# Fitting a helical minibinder to Mini-ribonuclease 3

The site on Mini-ribonuclease 3 from Eubacteriales posed a mixed chemical problem. Its helices presented nonpolar side chains beside acidic groups and exposed backbone, so a binder had to cover a greasy surface without leaving the neighbouring polar atoms unpaired.

Target sequence: MSSEQKLEYIHPSVLAFLGDAAYELHVRRAMIDTGEFHSDMLHRKAVHFVRAESQAIAIKALLPELSEEEQALVKRARNKKVSSQPRHADPVSYKWATAFEALLGYWVLKGEDEKVKEVSLRAMEIIRKSRVPERCPQKGEPAPQKEDSHE

Starting minibinder, 88 residues: DEDEAEQIEQLFDLLIKRYERAAAAGSSRARIIEAILKLFLAKLRRYLDDELADPGSSPESAASRRRLRDKYKSWIARRSEYIRRAAQ

In silico complex, binder last:
Amino acid sequence: MSSEQKLEYIHPSVLAFLGDAAYELHVRRAMIDTGEFHSDMLHRKAVHFVRAESQAIAIKALLPELSEEEQALVKRARNKKVSSQPRHADPVSYKWATAFEALLGYWVLKGEDEKVKEVSLRAMEIIRKSRVPERCPQKGEPAPQKEDSHE
Amino acid sequence: DEDEAEQIEQLFDLLIKRYERAAAAGSSRARIIEAILKLFLAKLRRYLDDELADPGSSPESAASRRRLRDKYKSWIARRSEYIRRAAQ
Repeated sequence: MSSEQKLEYIHPSVLAFLGDAAYELHVRRAMIDTGEFHSDMLHRKAVHFVRAESQAIAIKALLPELSEEEQALVKRARNKKVSSQPRHADPVSYKWATAFEALLGYWVLKGEDEKVKEVSLRAMEIIRKSRVPERCPQKGEPAPQKEDSHE
Repeated sequence: DEDEAEQIEQLFDLLIKRYERAAAAGSSRARIIEAILKLFLAKLRRYLDDELADPGSSPESAASRRRLRDKYKSWIARRSEYIRRAAQ
């Protein structure tokens, strides 16, 4: 009946699919608004902000700033079994990233477009400050890139 | 899976109705919703293309999966065209 009643029955991966698109939109818009990037550079920097490990860092940092309702959604989305999980991604990071995207998808469905934008920009700020500059940082100093080698 | 596919359709239909209301009202939200819908469809198309690249099932299972993917690719194409026309 109402969209709000249906939100609790929507699988987190479905919400995450929507949130993935919304987050990518705002990441790309923020980069274009600075006027700094050619298309190749934009793609490389966008990957840094949208990869699962980066999203996991962002949502963990954002969690205390969220309302009780939003925290509950993140925890539910993180704990729900997902129907497909990439074999090559770190499972913990993937679950957190799915929760981050599910939260954004939730706000898109509620029509909270300004909140989606604000949180996307805040997440980018958190990610930018969490590691070395935007040169492709590797997880754990040149440790074998297990995720790539399993491919 | 099938339940998730049905939820994706329901979600898309909800967003289309919101797009239509925002566009009719002249709201700047229409442009944001349109951009999200376009990215959503592009990501979904890419997901279905990746599934078609996996050859590995029995002939019967593969045929059923192929028919389902063709159905949703057609669904995606019609929705993409609708959004393109509505944005003019």

All structures and changes in binding described here were computed, and none was checked by experiment.

On binder helix 1, I8, L11 and L15 together covered target I10, V14, L18 and L109, while E4, Q7 and R18 supplied hydrogen bonds. On helix 2, A35, I36, L39, F40 and L44 lay along the target helix bearing F17 and L25, and K43 paired with target D20 and E24. Each design was made by substituting residues in the incumbent, the best binder so far.

## The nonpolar face and the rim near target L109

The first design combined A35→V with I36→V and underperformed the starting binder in silico. Both original residues had rested on target L25, with I36 also reaching target A22. The variant could not be placed reliably, but valine may have crowded one position while underfilling the other.

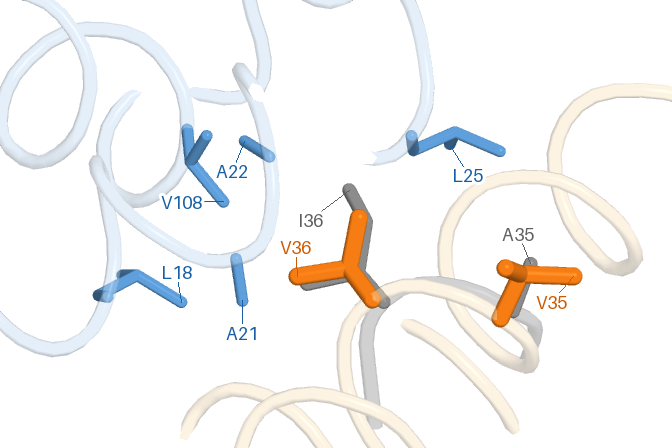
A35→V and I36→V near target A22 and L25, with old side chains gray, new ones orange and target residues blue. These views use one predicted model apiece and draw its polar contacts as dashes; the text goes by what most predictions agree on, which may be fewer bonds.

With L11→F and R29→Y, the modelled interface deteriorated sharply. Binder L11 had nestled among target I10, L18 and L109, whereas binder R29 only grazed target G111 and D113. No dependable binding geometry emerged, possibly because the phenyl ring needed more room than the leucine had occupied.

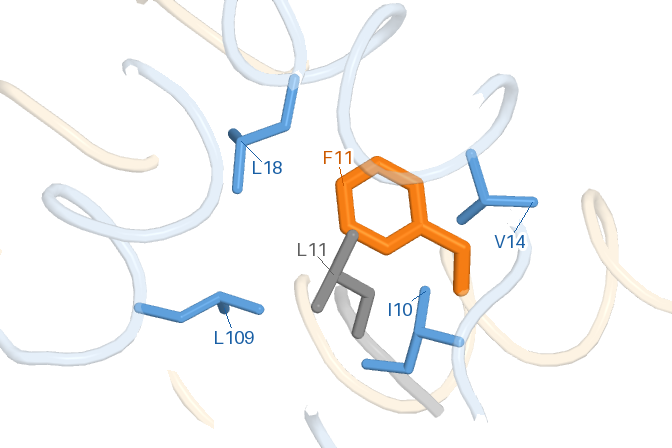
L11→F, overlaid on the earlier design's pose, among target I10, V14, L18 and L109.

Pairing L14→V with I32→M left predicted binding about the same, and the incumbent stayed. Position 14 exchanged a glancing contact with target L109 for packing on target S3, while position 32 moved from the fringe of target L25 and R29 onto D113. These peripheral contacts apparently added little.

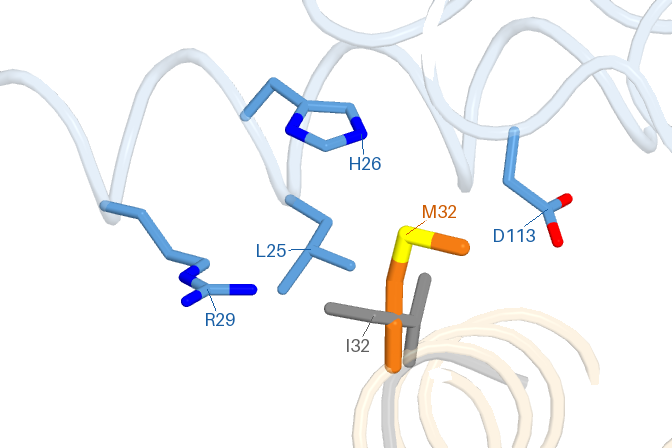
I32→M near target L25, H26, R29 and D113.

The design bearing R18→L and R29→E underperformed severely in silico. Binder R18 had hydrogen-bonded to the backbone of target V108 and L109, which a leucine side chain cannot do. Glutamate also brought negative charge to a position near target D113. Either could have mattered, but the variant's placement was too uncertain to tell.

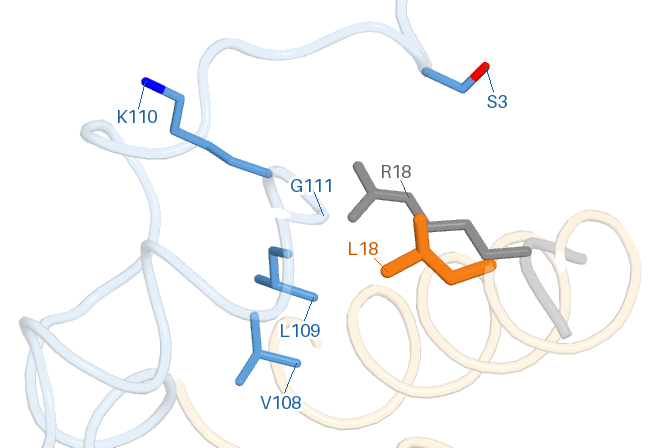
R18→L beside target V108, L109, K110 and G111.

R18→I, R29→V and L44→Y together caused a large deterioration of the modelled interface, with no trustworthy arrangement of the chains. Isoleucine removed the hydrogen-bond donors of binder R18, and tyrosine enlarged a residue that had rested on target F17. The recurring loss of R18 was suggestive, although its effect was not isolated.

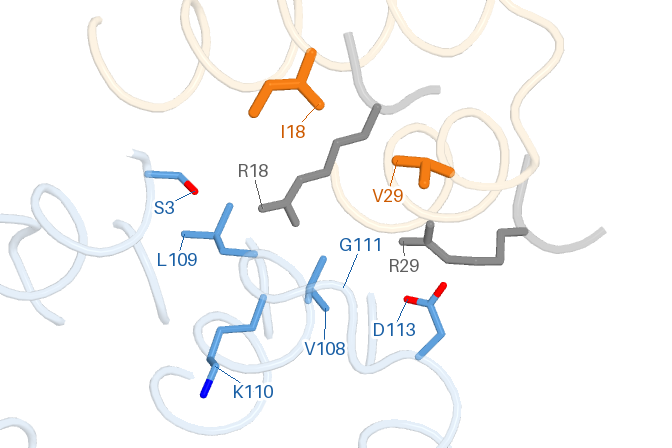
R18→I and R29→V, overlaid on the earlier design's pose, near target V108, L109, G111 and D113.

A design with R29→P and L44→Q underperformed in silico and could not be positioned with confidence. Proline lacks a backbone amide hydrogen and may have disturbed helix 2, while glutamine probably offered target F17 a poorer nonpolar partner than leucine had.

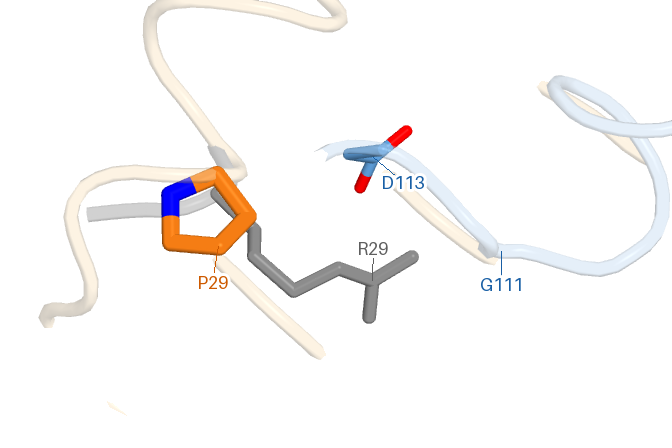
R29→P near target G111 and D113.

## Along the target helix from S13 to L25

The modelled interface deteriorated with E4→Y and K43→R. Tyrosine traded a hydrogen bond to target S13 for one to target H11. Binder K43 had lain across target F17 and A21 while forming salt bridges to both D20 and E24, but arginine retained only D20. Binder L44 also lost target F17. Keeping the positive charge therefore seemed insufficient to reproduce the lysine's fit.

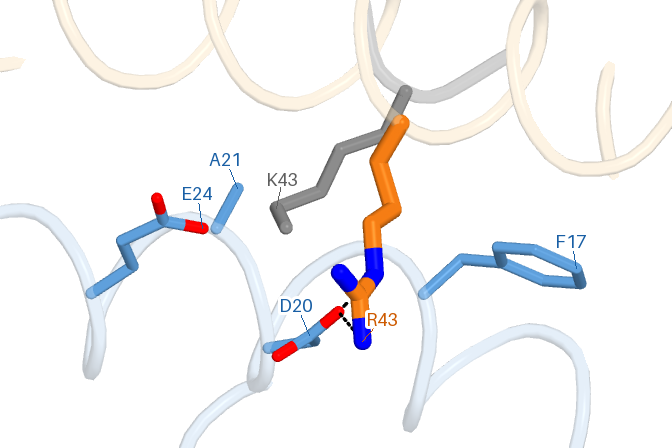
K43→R among target F17, D20, A21 and E24.

Combining L14→A and I36→A gave a design that underperformed by a wide margin in silico. Binder L14 had scarcely reached target L109, so shortening I36, which covered target A22 and L25, was the likelier cause. No reliable complex was available to support that inference.

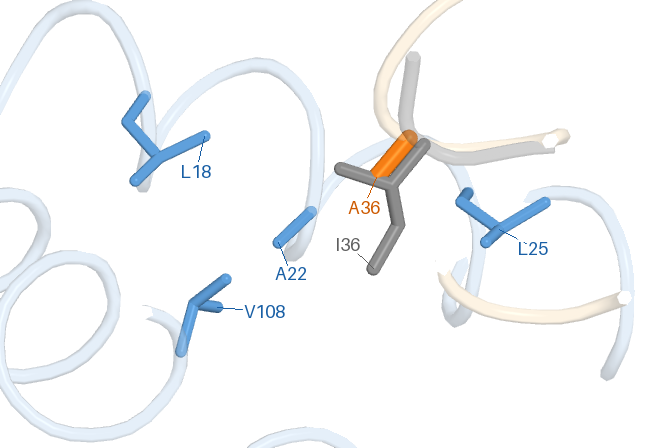
I36→A near target L18, A22, L25 and V108.

With L14→E, R29→A and L39→W, the modelled interface deteriorated greatly and the binder's position became uncertain. Binder L39 had fitted against target A21 and L25. A small alanine lets an opposing helix approach closely, and the broad tryptophan ring may have obstructed that approach.

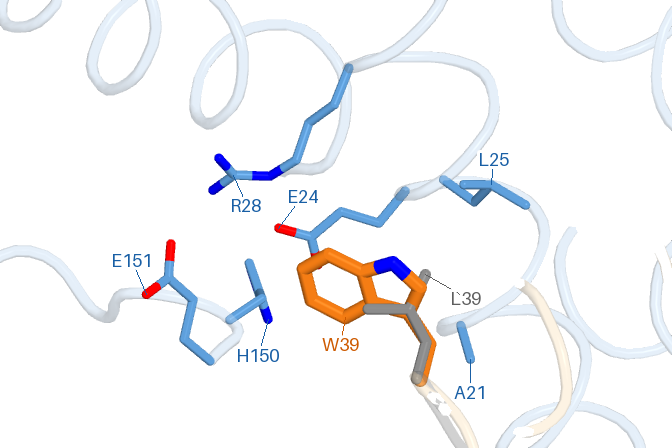
L39→W near target A21, E24, L25 and R28.

The Q7→Y and L14→N design also underperformed heavily in silico, without a well-defined pose. Binder Q7 had hydrogen-bonded to the backbone of target Y9 and H11 while lying against target I10 and V14. Its amide could donate and accept hydrogen bonds in a geometry that tyrosine was unlikely to match.

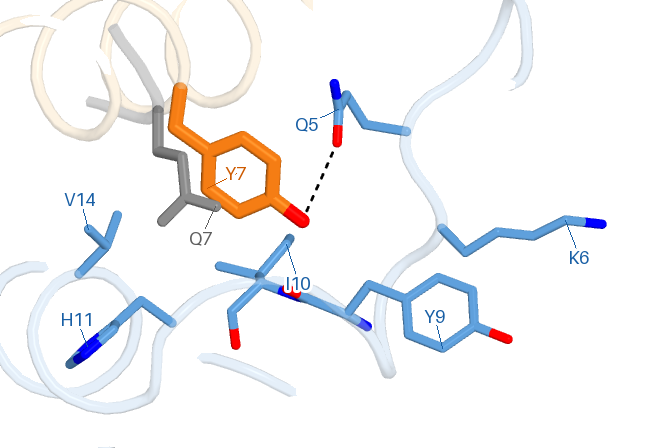
Q7→Y beside target Y9, I10, H11 and V14.

Introducing E4→D, I36→M and L39→N made the modelled interface deteriorate. Aspartate shortened the side chain that had reached target S13, methionine replaced a branched contact with target A22 and L25, and asparagine put a polar amide where leucine had covered target A21 and L25. With the geometry unresolved, none could be singled out, and the starting binder remained the incumbent.

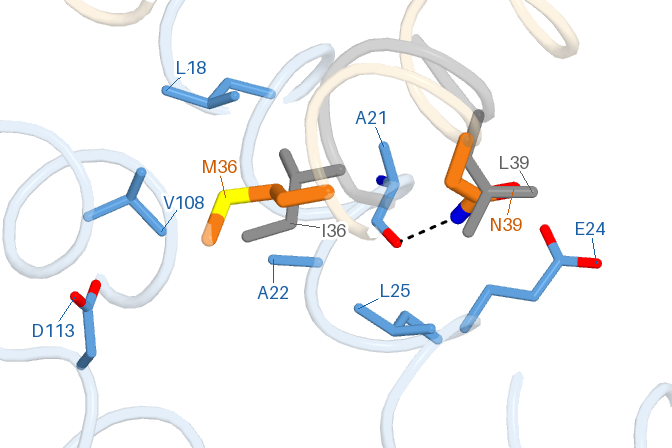
I36→M and L39→N near target A21, A22, E24 and L25.

## The polar margins and their neighbours

The design carrying I32→T and A42→R outperformed the incumbent in silico, and both substitutions were carried forward. Threonine, like isoleucine, only skimmed target L25 and R29. Arginine brushed target E147 and D148, where alanine had made no lasting contact. Polar side chains plausibly suited these charged margins, but such faint contacts did not fully explain the gain.

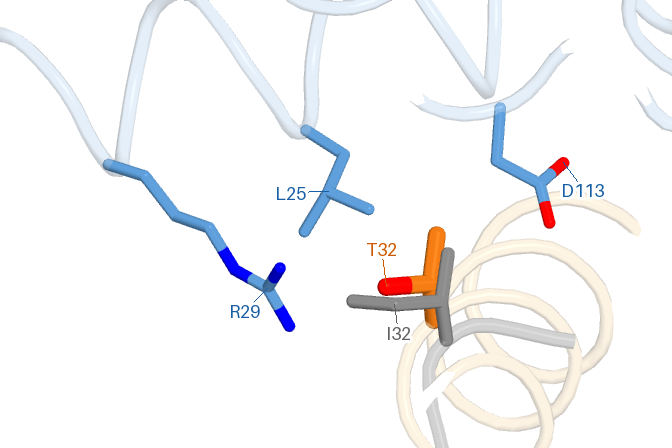
I32→T near target L25, R29 and D113.

On this new background, R18→Y, T32→V and R46→Q made the modelled interface deteriorate steeply. Tyrosine still touched target L109 but lost arginine's backbone hydrogen bonds and its salt bridge to target E4. Valine grazed target D113, and glutamine gave up a faint contact with target K146 and E147. The binder shifted, and its K43 and L44 left target F17, suggesting that R18 had helped to set its orientation.

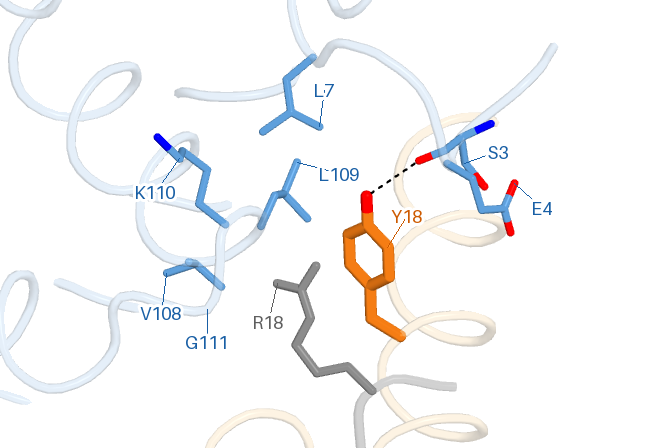
R18→Y near target E4, V108 and L109.

R18→M, T32→A and R46→H produced a design that underperformed in silico. Methionine likewise kept target L109 without arginine's polar bonds, and positions 32 and 46 made no persistent contact. Although binder L11 gained target V14, binder E4 lost it, and Q7 lost target Y9 and I10. Nonpolar contact at position 18 again appeared to be an inadequate replacement.

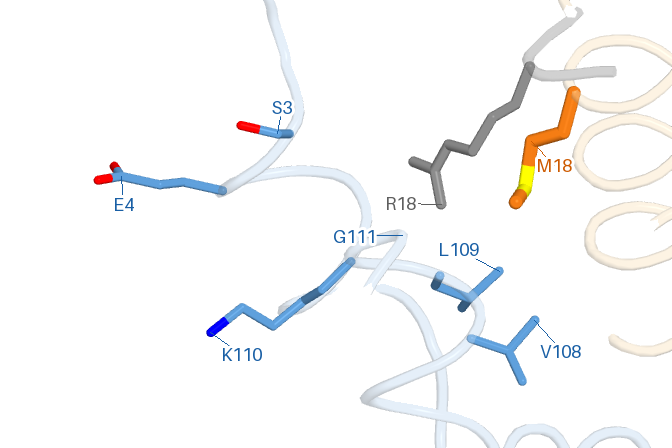
R18→M beside target E4, V108, L109 and K110.

A large deterioration of the modelled interface followed L14→W, R31→F and F40→H. Binder L14 and R31 had been marginal contacts, but F40 had covered target F17 and L18. The smaller, more polar histidine may have suited that patch poorly, though no convincing complex was obtained.

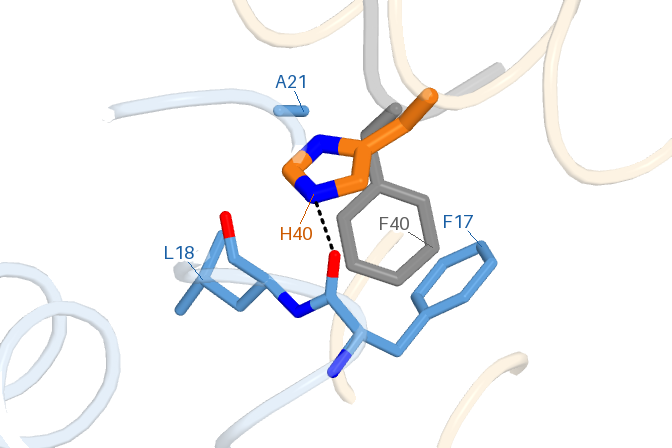
F40→H against target F17, L18 and A21.

The design with A5→D, R29→S and R42→A roughly matched the incumbent in silico and was not retained. Position 5 stayed out of steady contact, serine still brushed target D113, and alanine lost the light touch on target E147 and D148. Neither arginine seemed essential, which cautioned against crediting the earlier gain to binder R42 alone.

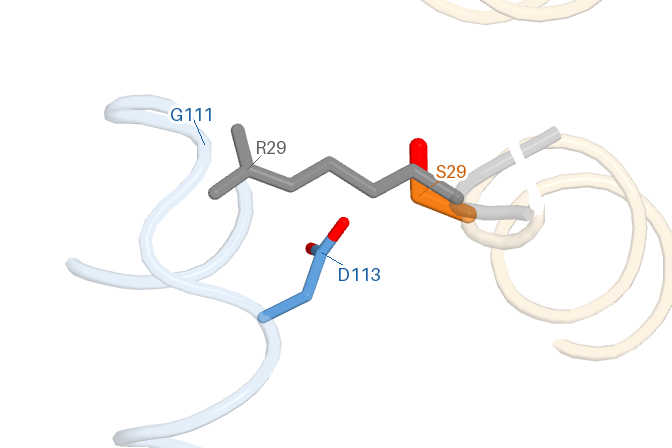
R29→S near target G111 and D113.

## Packing around target V14, A21 and L109

With I8→M and L39→I, the modelled interface improved, and this design became the incumbent. Methionine kept target V14 and extended to F17. Isoleucine kept target A21 and L25 and added E24, while binder L15 gained target V108. Both substitutions changed shape while preserving nonpolar character, which probably refined the fit, although their contributions were not separated.

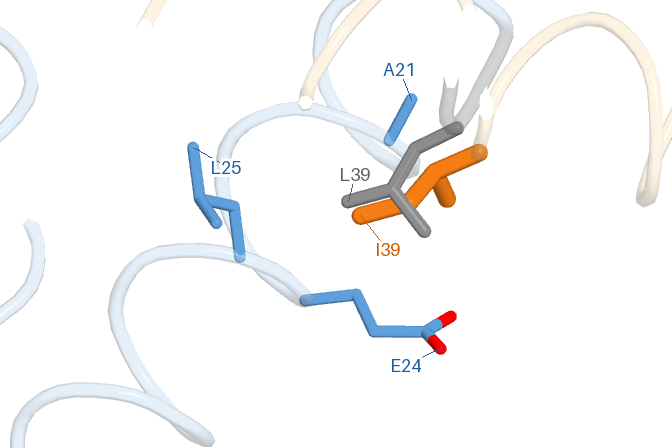
L39→I against target A21, E24 and L25.

The design combining L11→A, L14→N and I16→L outperformed that incumbent in silico and replaced it. Alanine retained target L109 but lost I10, and positions 14 and 16 had no stable target contact before or after. Binder E4 lost target V14, and binder L15 lost target L18. These losses did not explain the improvement. Limited room at position 11 would fit both this result and the phenylalanine design, but remained conjecture.

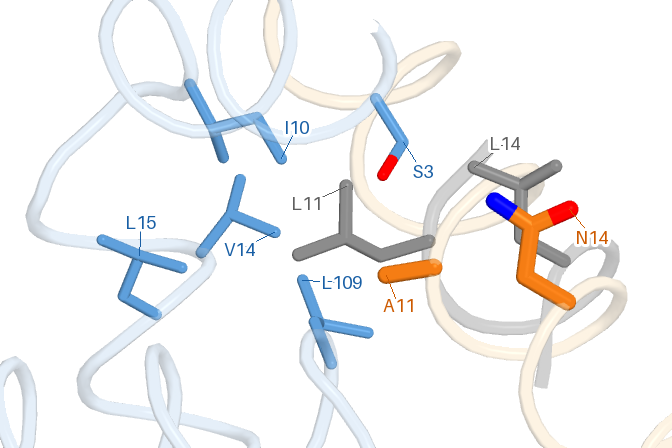
L11→A and L14→N with target S3, I10, V14 and L109.

## The assembled interface

That design was the best overall and far outperformed the starting binder in silico. It carried I8→M, L11→A, L14→N, I16→L, I32→T, L39→I and A42→R.

Final sequence: DEDEAEQMEQAFDNLLKRYERAAAAGSSRARTIEAILKIFLRKLRRYLDDELADPGSSPESAASRRRLRDKYKSWIARRSEYIRRAAQ

In its confidently predicted complex, binder T32 hydrogen-bonded to target R29, while binder R29 and R42 formed salt bridges with target D113 and E24, respectively.

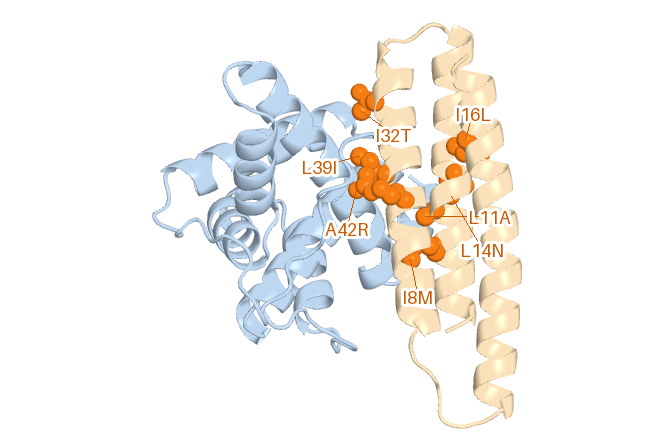
The final complex, with the target pale blue, the binder pale orange and side chains that differ from the start as orange spheres.

The predictions favored a closely fitted nonpolar face held between precise polar contacts. On that face, binder M8 spanned target V14 and F17, F40 and L44 also covered target F17, and A35 with branched I36 and I39 covered target A21, A22 and L25. Small A11 and aliphatic L15 met target L109 and V108. The favored polar groups were the Q7 amide and R18 guanidinium against target backbone, and the K43 amine between target D20 and E24. Binder positions 14, 29, 32 and 42 tolerated some variation.

Because substitutions always came in groups, each preference was an inference. Within that limit, the predictions argued against replacing binder Q7, R18, I36 or K43, placing large aromatic rings at positions 11 or 39, introducing polar groups at 39, 40 or 44, or putting proline at 29.